Q: How does a binder grip a helical surface that mixes greasy and aromatic side chains with acidic ones, which are costly to take out of water? My target is a bacterial putative addiction module antidote protein, and my binder is a nanobody.

Target: MAKTYRTHEEATVEMFRKDPQLAADYLNSVLEDGDETDLMLALRTLSKAFGGVQEVARQADVNAHTLYRTLSEKGNPELKTLSAILKAMGMRLAIQPLSPQGQHQAHT

Starting nanobody: QLQLVESGGGLVQAGGSLRLSCTASGSPAIMGWFRQGPGKEREFVAVIDRFGIFTYYVDSVKGRFTISRDNAKNTLYLQMNSLKSEDTAVYYCAATLRYSLDFEYWGKGTRVTVSS

Backbone model:
Amino acid sequence: MAKTYRTHEEATVEMFRKDPQLAADYLNSVLEDGDETDLMLALRTLSKAFGGVQEVARQADVNAHTLYRTLSEKGNPELKTLSAILKAMGMRLAIQPLSPQGQHQAHT
Amino acid sequence: QLQLVESGGGLVQAGGSLRLSCTASGSPAIMGWFRQGPGKEREFVAVIDRFGIFTYYVDSVKGRFTISRDNAKNTLYLQMNSLKSEDTAVYYCAATLRYSLDFEYWGKGTRVTVSS
């Protein structure tokens, strides 16, 4: 067993379980700033809070081996697969107009 | 290799304030603060993405600490107000280059001591 050290994974799970809107904020930050690789890695991170990749795969009706590959740097899911993964996490795709460039700034 | 250098630690009276800084040698997607008190495990404190869309604080510091970034300077901040003796720790800056919460890069830490 690890020492009395609280794992990063346990902190991540607790973070997203305490505030479901936080998961949406995380993914929206990725959609604003990142690329498709970032999105796959973010979904992999979130899967830990939703029972892990195997549980997400079960709920999304996707083969777990396939989902591991999909949630990697080189993953590129079809839209149906992405929608199913999000639904397994209690989320859905939503469409918004593009934001004007340069409007985001770090909060002090 | 991303490098992180913390500063701003020191001795402060309970109820006081300190501002920690962490300068990064690049532009990580997510940065955060962790701390390790005497004889304790390292624990999560706060996290922020590049644009502040995603932020989170551990309950024990909520309302007292504020995390922020200055992207022009590649610098992460932690404003610590209403400090308590329980906040005494070495504070570590952490980062990941991609949108993952598996923090890959760590600073050496800066010590904060809160005296009563």

A: In general, it covers the nonpolar parts and finds partners for any polar groups it buries. Every structure and outcome here is computed, with no binding measurements behind it. Numbering is sequential along each chain and follows no antibody scheme.

Q: How would R50K/D102S change the nanobody's engagement with the target?

A: Predicted engagement is about unchanged, so the starting design remains the current lead. Lys50 preserves the arginine's salt bridge to target Asp33. Ser102 gives up the aspartate's bridge to target Lys48 and only grazes target His8, suggesting that this bridge is dispensable.

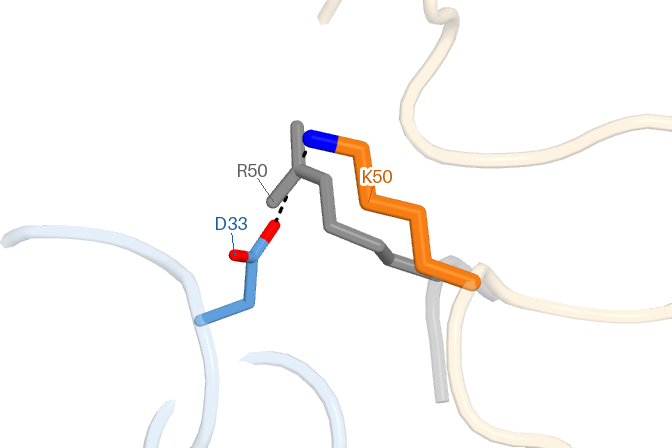
R50K beside target Asp33, with the old side chain gray, the new one orange and the target residue blue. The close-ups each come from a single predicted structure, whose polar contacts are dashed; only those that persist from model to model count as bonds in the text.

Q: Is F103W something I'd regret ordering, binding-wise?

A: No, it improves predicted binding and becomes the current lead. Trp103 rests against target His8 as the phenylalanine does, and adds a hydrogen bond to target Thr12. Tryptophan has a ring NH that phenylalanine lacks, which plausibly explains the gain.

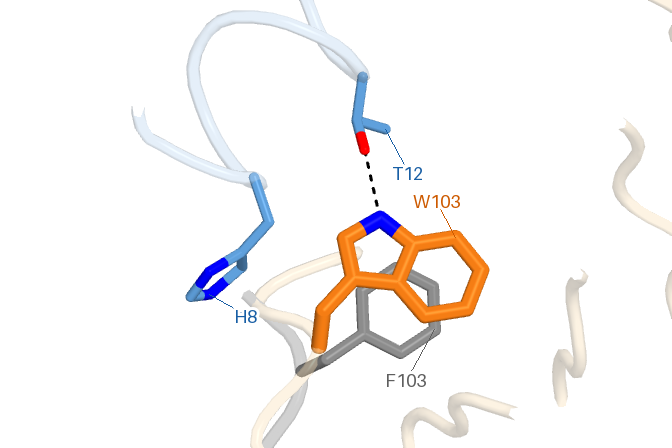
F103W with target His8 and Thr12.

Q: Does D49S/T55I make it bind better?

A: No, modelled binding stays about the same, and neither mutation is kept. Binder Asp49 hydrogen-bonds to target Ser29, which the shorter serine hardly reaches. Binder position 55 only skims target Leu22 with either side chain, so isoleucine seems to have little to bury.

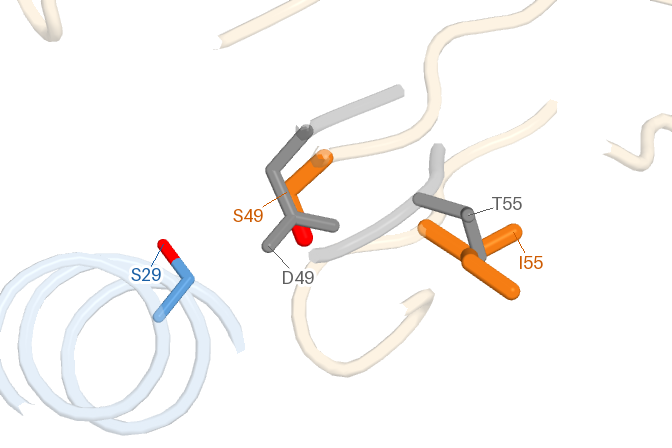
D49S/T55I with target Ser29.

Q: True or false: the F54N/S100E variant binds less tightly than the current lead.

A: True, far less tightly by prediction, so it is dropped. In the lead, Phe54 lies against target Phe16, Leu22, Asp25 and Tyr26, while Ser100 has a backbone hydrogen bond with target Thr45. The variant cannot be placed reliably, leaving its contacts unknown. A polar amide in a greasy patch could hurt, as could extra negative charge near an acidic surface.

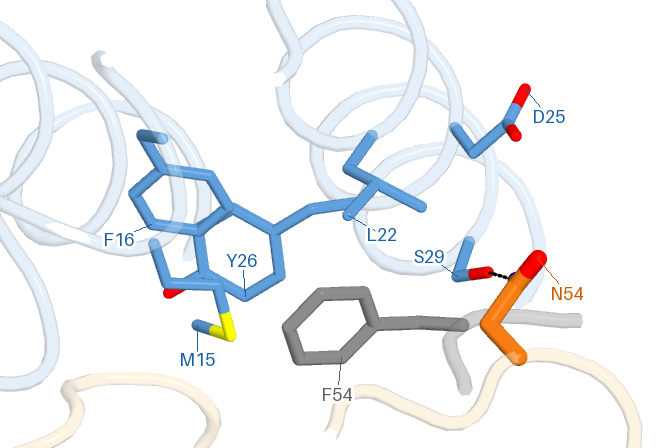
F54N with target Met15, Phe16, Leu22, Asp25, Tyr26 and Ser29.

Q: What would L101H do to engagement?

A: It is predicted to weaken it greatly, so the lead stands. Binder Leu101 nestles among target Thr12, Phe16, Tyr26 and Thr45. With histidine, no trustworthy arrangement of the complex emerges. Its flat, polar ring is probably a poor substitute for leucine in this largely nonpolar pocket.

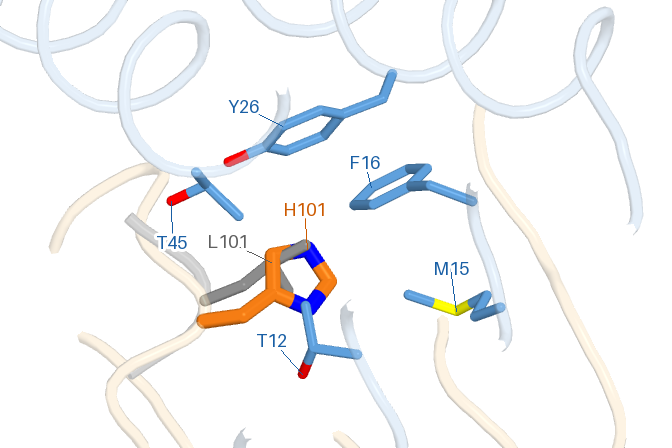
L101H with target Thr12, Met15, Phe16, Tyr26 and Thr45.

Q: Would I regret ordering D49S/S100T?

A: No, computed binding improves, and this is now the current lead. Ser49 loses the aspartate's hydrogen bond to target Ser29. Thr100 trades a backbone hydrogen bond with target Thr45 for light contact with target Tyr26, Leu41 and Thr45. Elsewhere, binder Arg42 meets target His8, and binder Arg98 forms a salt bridge with target Glu73. The contacts at the mutated positions don't explain the gain.

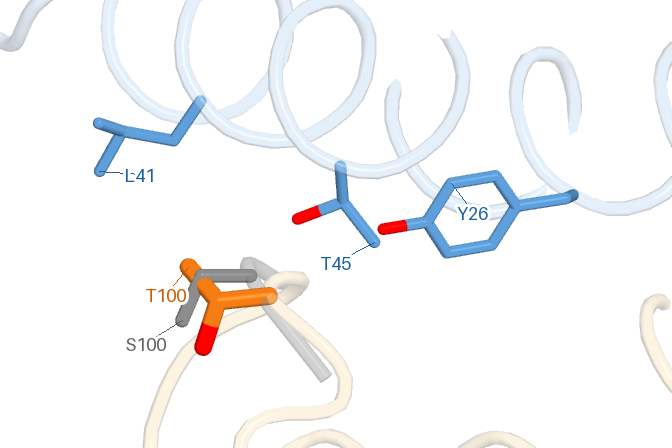
S100T with target Tyr26, Leu41 and Thr45.

Q: Quick question: does F51L/T100S improve binding?

A: No, predicted binding is about level, and the lead is retained. Binder Phe51 touches target Asp33 and His104, whereas leucine touches target Glu32 and Asp33. Ser100, like threonine, makes only glancing contact, and the bridge from binder Arg98 to target Glu73 disappears.

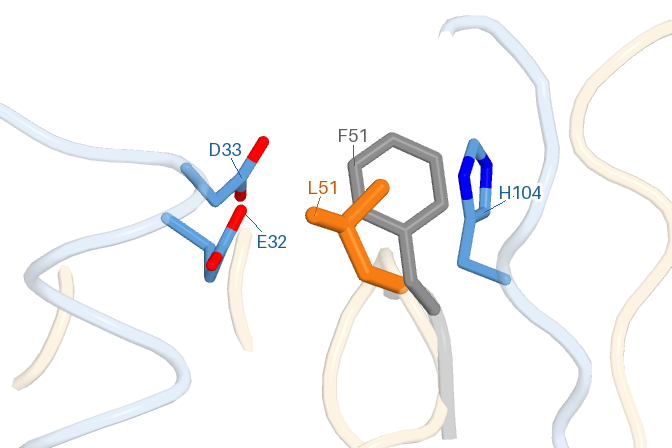
F51L with target Glu32, Asp33 and His104.

Q: True or false: S49K/L101V loosens binding relative to the current lead.

A: True, the predicted loss is large, and both are discarded. Lys49 reaches beyond target Ser29 to pair with target Asp33, while binder Arg50 loses its own bridge there and the nanobody shifts. The shorter Val101 keeps target Thr12 and Thr45 but loses target Phe16. Either mutation could be responsible.

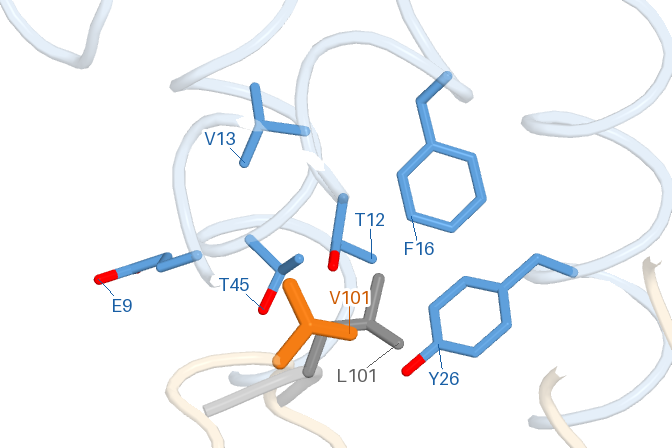
L101V with target residues including Thr12, Phe16, Tyr26 and Thr45.

Q: How would F51L/E104G affect engagement?

A: It strengthens predicted engagement and becomes the current lead. Leu51 again exchanges target His104 for target Glu32, and binder Ser49 gains a hydrogen bond to target Ser29. Binder position 104 has no lasting contact before or after. Removing a negative charge may ease repulsion from the acidic site, but that mutation is not tested alone.

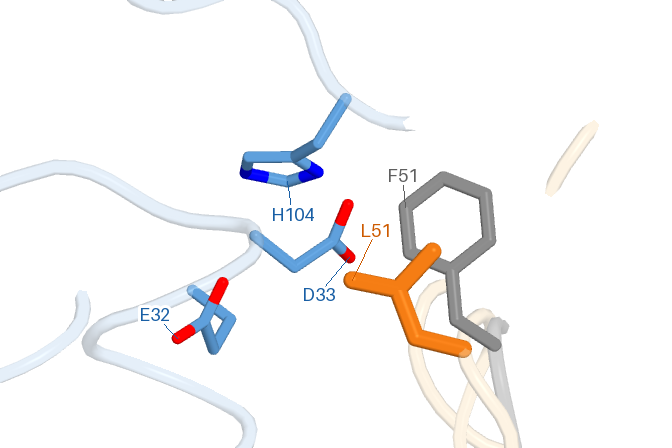
F51L beside target Glu32, Asp33 and His104.

Q: Binding-wise, would I be sorry to order S49Y/T55W?

A: Probably; modelled binding gets far worse, so neither carries forward. Tyr49 replaces the serine's hydrogen bond with packing against target Tyr26 and Ser29, while Trp55 loses even the threonine's faint touch on target Leu22. The nanobody moves, and its Tyr99 stops packing against target Tyr26, suggesting that the added bulk fits poorly.

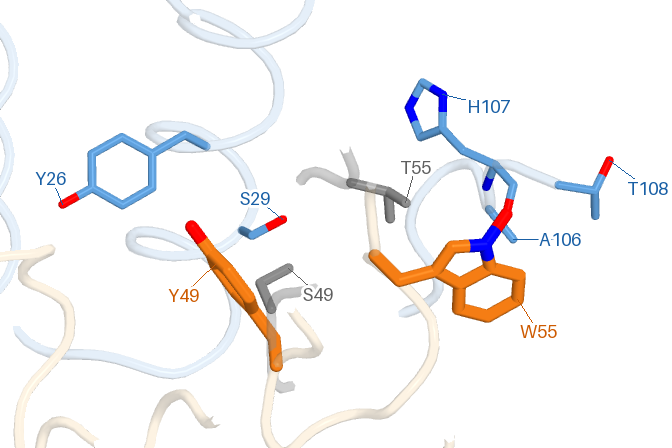
S49Y/T55W with target residues including Tyr26 and Ser29.

Q: Does F54L make the nanobody bind better?

A: No, expected binding is about the same, and Phe54 stays. Leucine loses target Met15 and Phe16 but keeps target Leu22 and Tyr26, adding contact with target Asp25 and a backbone hydrogen bond with target Ser29. A nonpolar side chain apparently serves here without being aromatic.

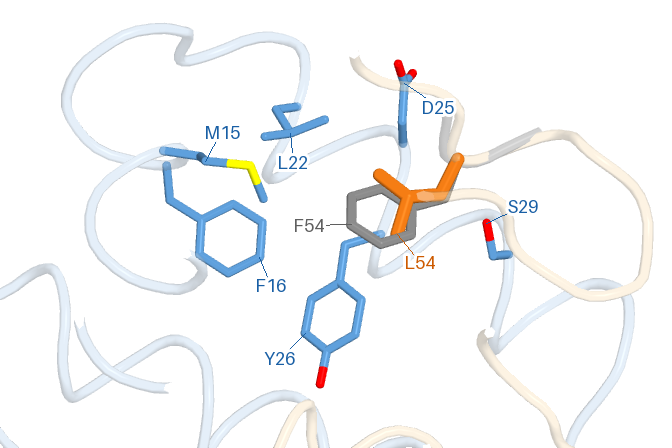
F54L with target Met15, Phe16, Leu22, Asp25, Tyr26 and Ser29.

Q: True or false: the G52A variant binds less tightly.

A: False; predicted binding is roughly equal, and the lead is unchanged. Neither glycine nor alanine makes steady contact with the target. Binder Ser49 loses its hydrogen bond and binder Leu101 picks up target Thr12, among small rearrangements with no clear net effect.

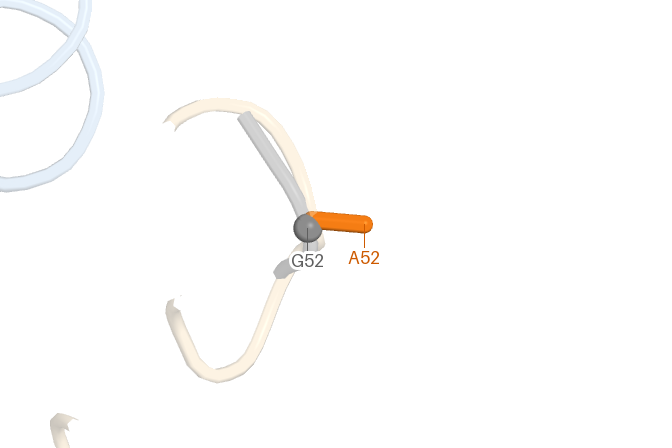
G52A, with no target residue close enough to be drawn.

Q: How would engagement respond to I53T/W103N?

A: It weakens sharply in the prediction, so the variant is set aside. Binder Ile53 lies along target Asp25, Ser29 and Glu32, while threonine only brushes the latter two. Asn103 loses the tryptophan's hold on target His8 and Thr12, hydrogen bond included. Both remove nonpolar surface, so both may contribute.

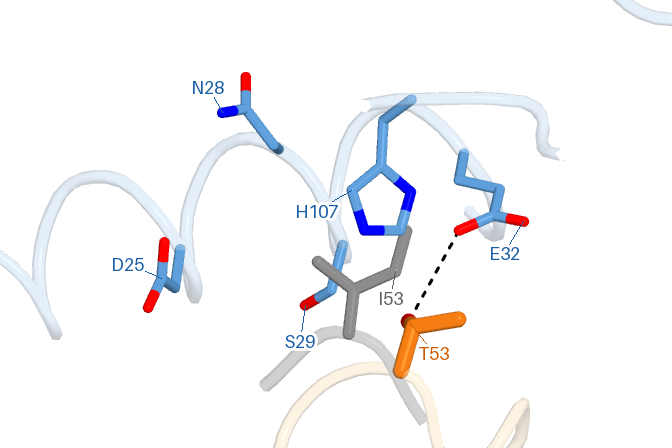
I53T with target residues including Asp25, Ser29 and Glu32.

Q: Is F54L/Y99L an order I'd regret?

A: Probably; computed binding is far worse, and the lead holds. Leu54 now touches only target Asp25 and Tyr26. Leu99 keeps the backbone hydrogen bond with target Tyr26 but loses the tyrosine's packing there and its hydrogen bonds to target Ser29 and Asp33. Since F54L alone is about neutral, Y99L is the likelier cause, though the mutations may compound each other.

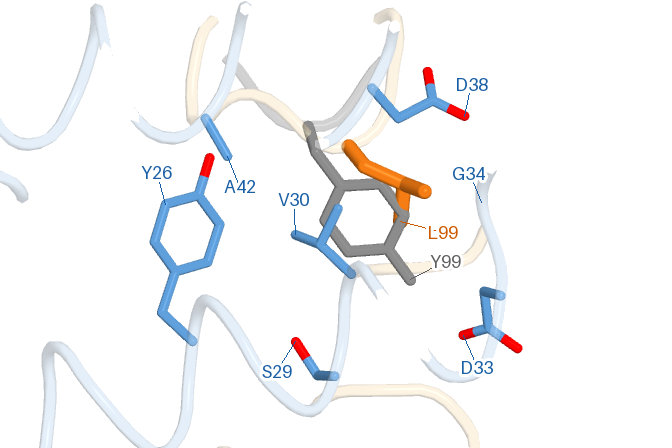
Y99L with target residues including Tyr26, Ser29, Val30, Asp33 and Asp38.

Q: Does L101W/D102Y give better binding?

A: No, it is predicted to bind far worse and is not kept. Trp101 gains target Thr12 and Met15 and a hydrogen bond to target Tyr26, but loses target Thr45. Tyr102 leans on target Tyr5, whereas the aspartate grazes target Glu9. Meanwhile, binder Arg42 and Phe44 lose their packing against the target. The larger rings may make local contacts at the expense of the wider fit.

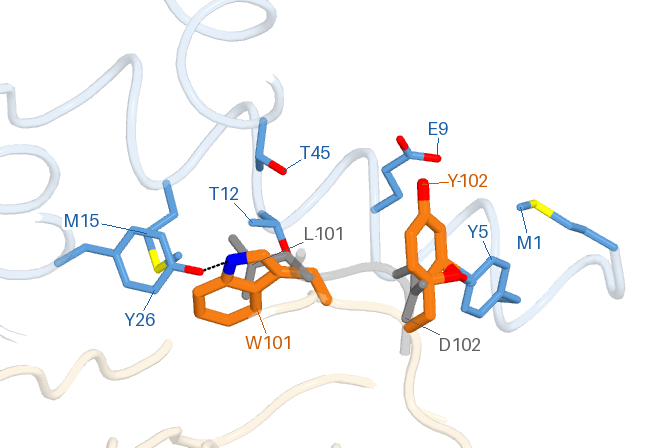
L101W/D102Y with target residues including Tyr5, Thr12, Met15 and Tyr26.

Q: True or false: P28A/W103F binds less tightly than the current lead.

A: True, predicted binding falls, so the lead stays. Binder position 28 has no stable contact either way, and Phe103 loses the tryptophan's contacts with target His8 and Thr12. That agrees with the earlier gain from F103W, although replacing proline could also alter its loop.

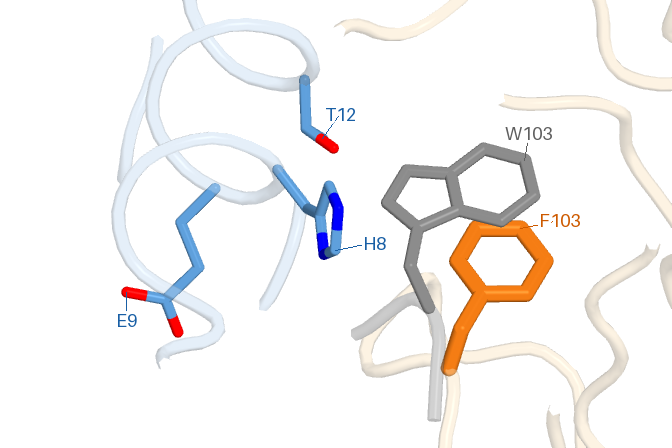
W103F with target His8, Glu9 and Thr12.

Q: How would T96S change engagement?

A: It leaves modelled engagement about unchanged, and Thr96 stays. Neither side chain touches the target consistently. Binder Phe44 slips off target Met15 and binder Ile53 off target Asp25, without evident cost.

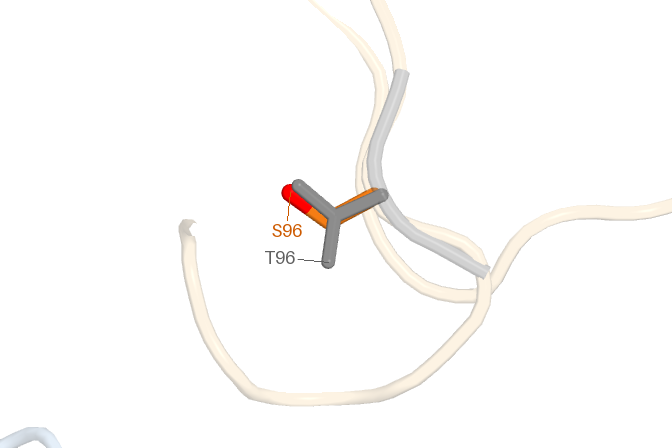
T96S, with no target residue near enough to be drawn.

Q: Which design is best overall?

A: The one carrying D49S/F51L/S100T/F103W/E104G. It is predicted to bind far better than the start, with moderate confidence in the modelled interface.

Final nanobody: QLQLVESGGGLVQAGGSLRLSCTASGSPAIMGWFRQGPGKEREFVAVISRLGIFTYYVDSVKGRFTISRDNAKNTLYLQMNSLKSEDTAVYYCAATLRYTLDWGYWGKGTRVTVSS

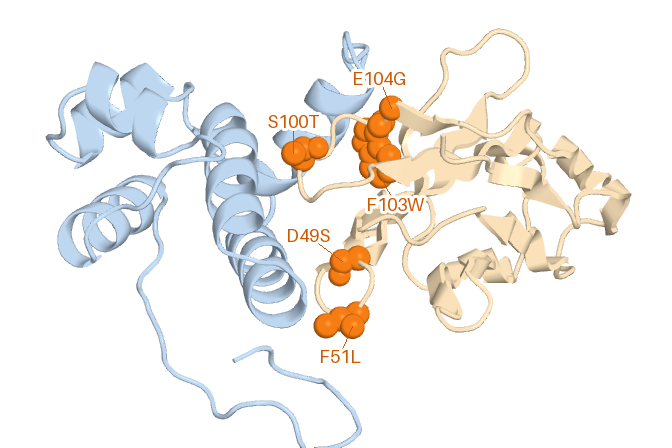
The final complex, with the target pale blue, the binder pale orange and side chains that differ from the start as orange spheres.

Q: So what does this target want from a binder?

A: The predictions favor a nonpolar core flanked by aromatic side chains that also form hydrogen bonds. Binder Phe54 and Leu101 cover the patch around target Phe16 and Tyr26. Leucine also serves at 54, but every variant replacing Leu101 fares far worse. On one side, binder Trp103 meets target His8 and Thr12, the only gain traced to a single mutation. On the other, binder Tyr99 bonds to target Ser29 and Asp33.

The favored designs also pair positive charges at binder positions 50 and 98 with target Asp33 and Asp38, and keep isoleucine at 53 and a compact side chain at 49. The predictions argue against polar residues at 54 or 101, bulk at 49, resizing 101, and giving up the hydrogen-bonding rings at 99 or 103, though most of these warnings rest on paired mutations.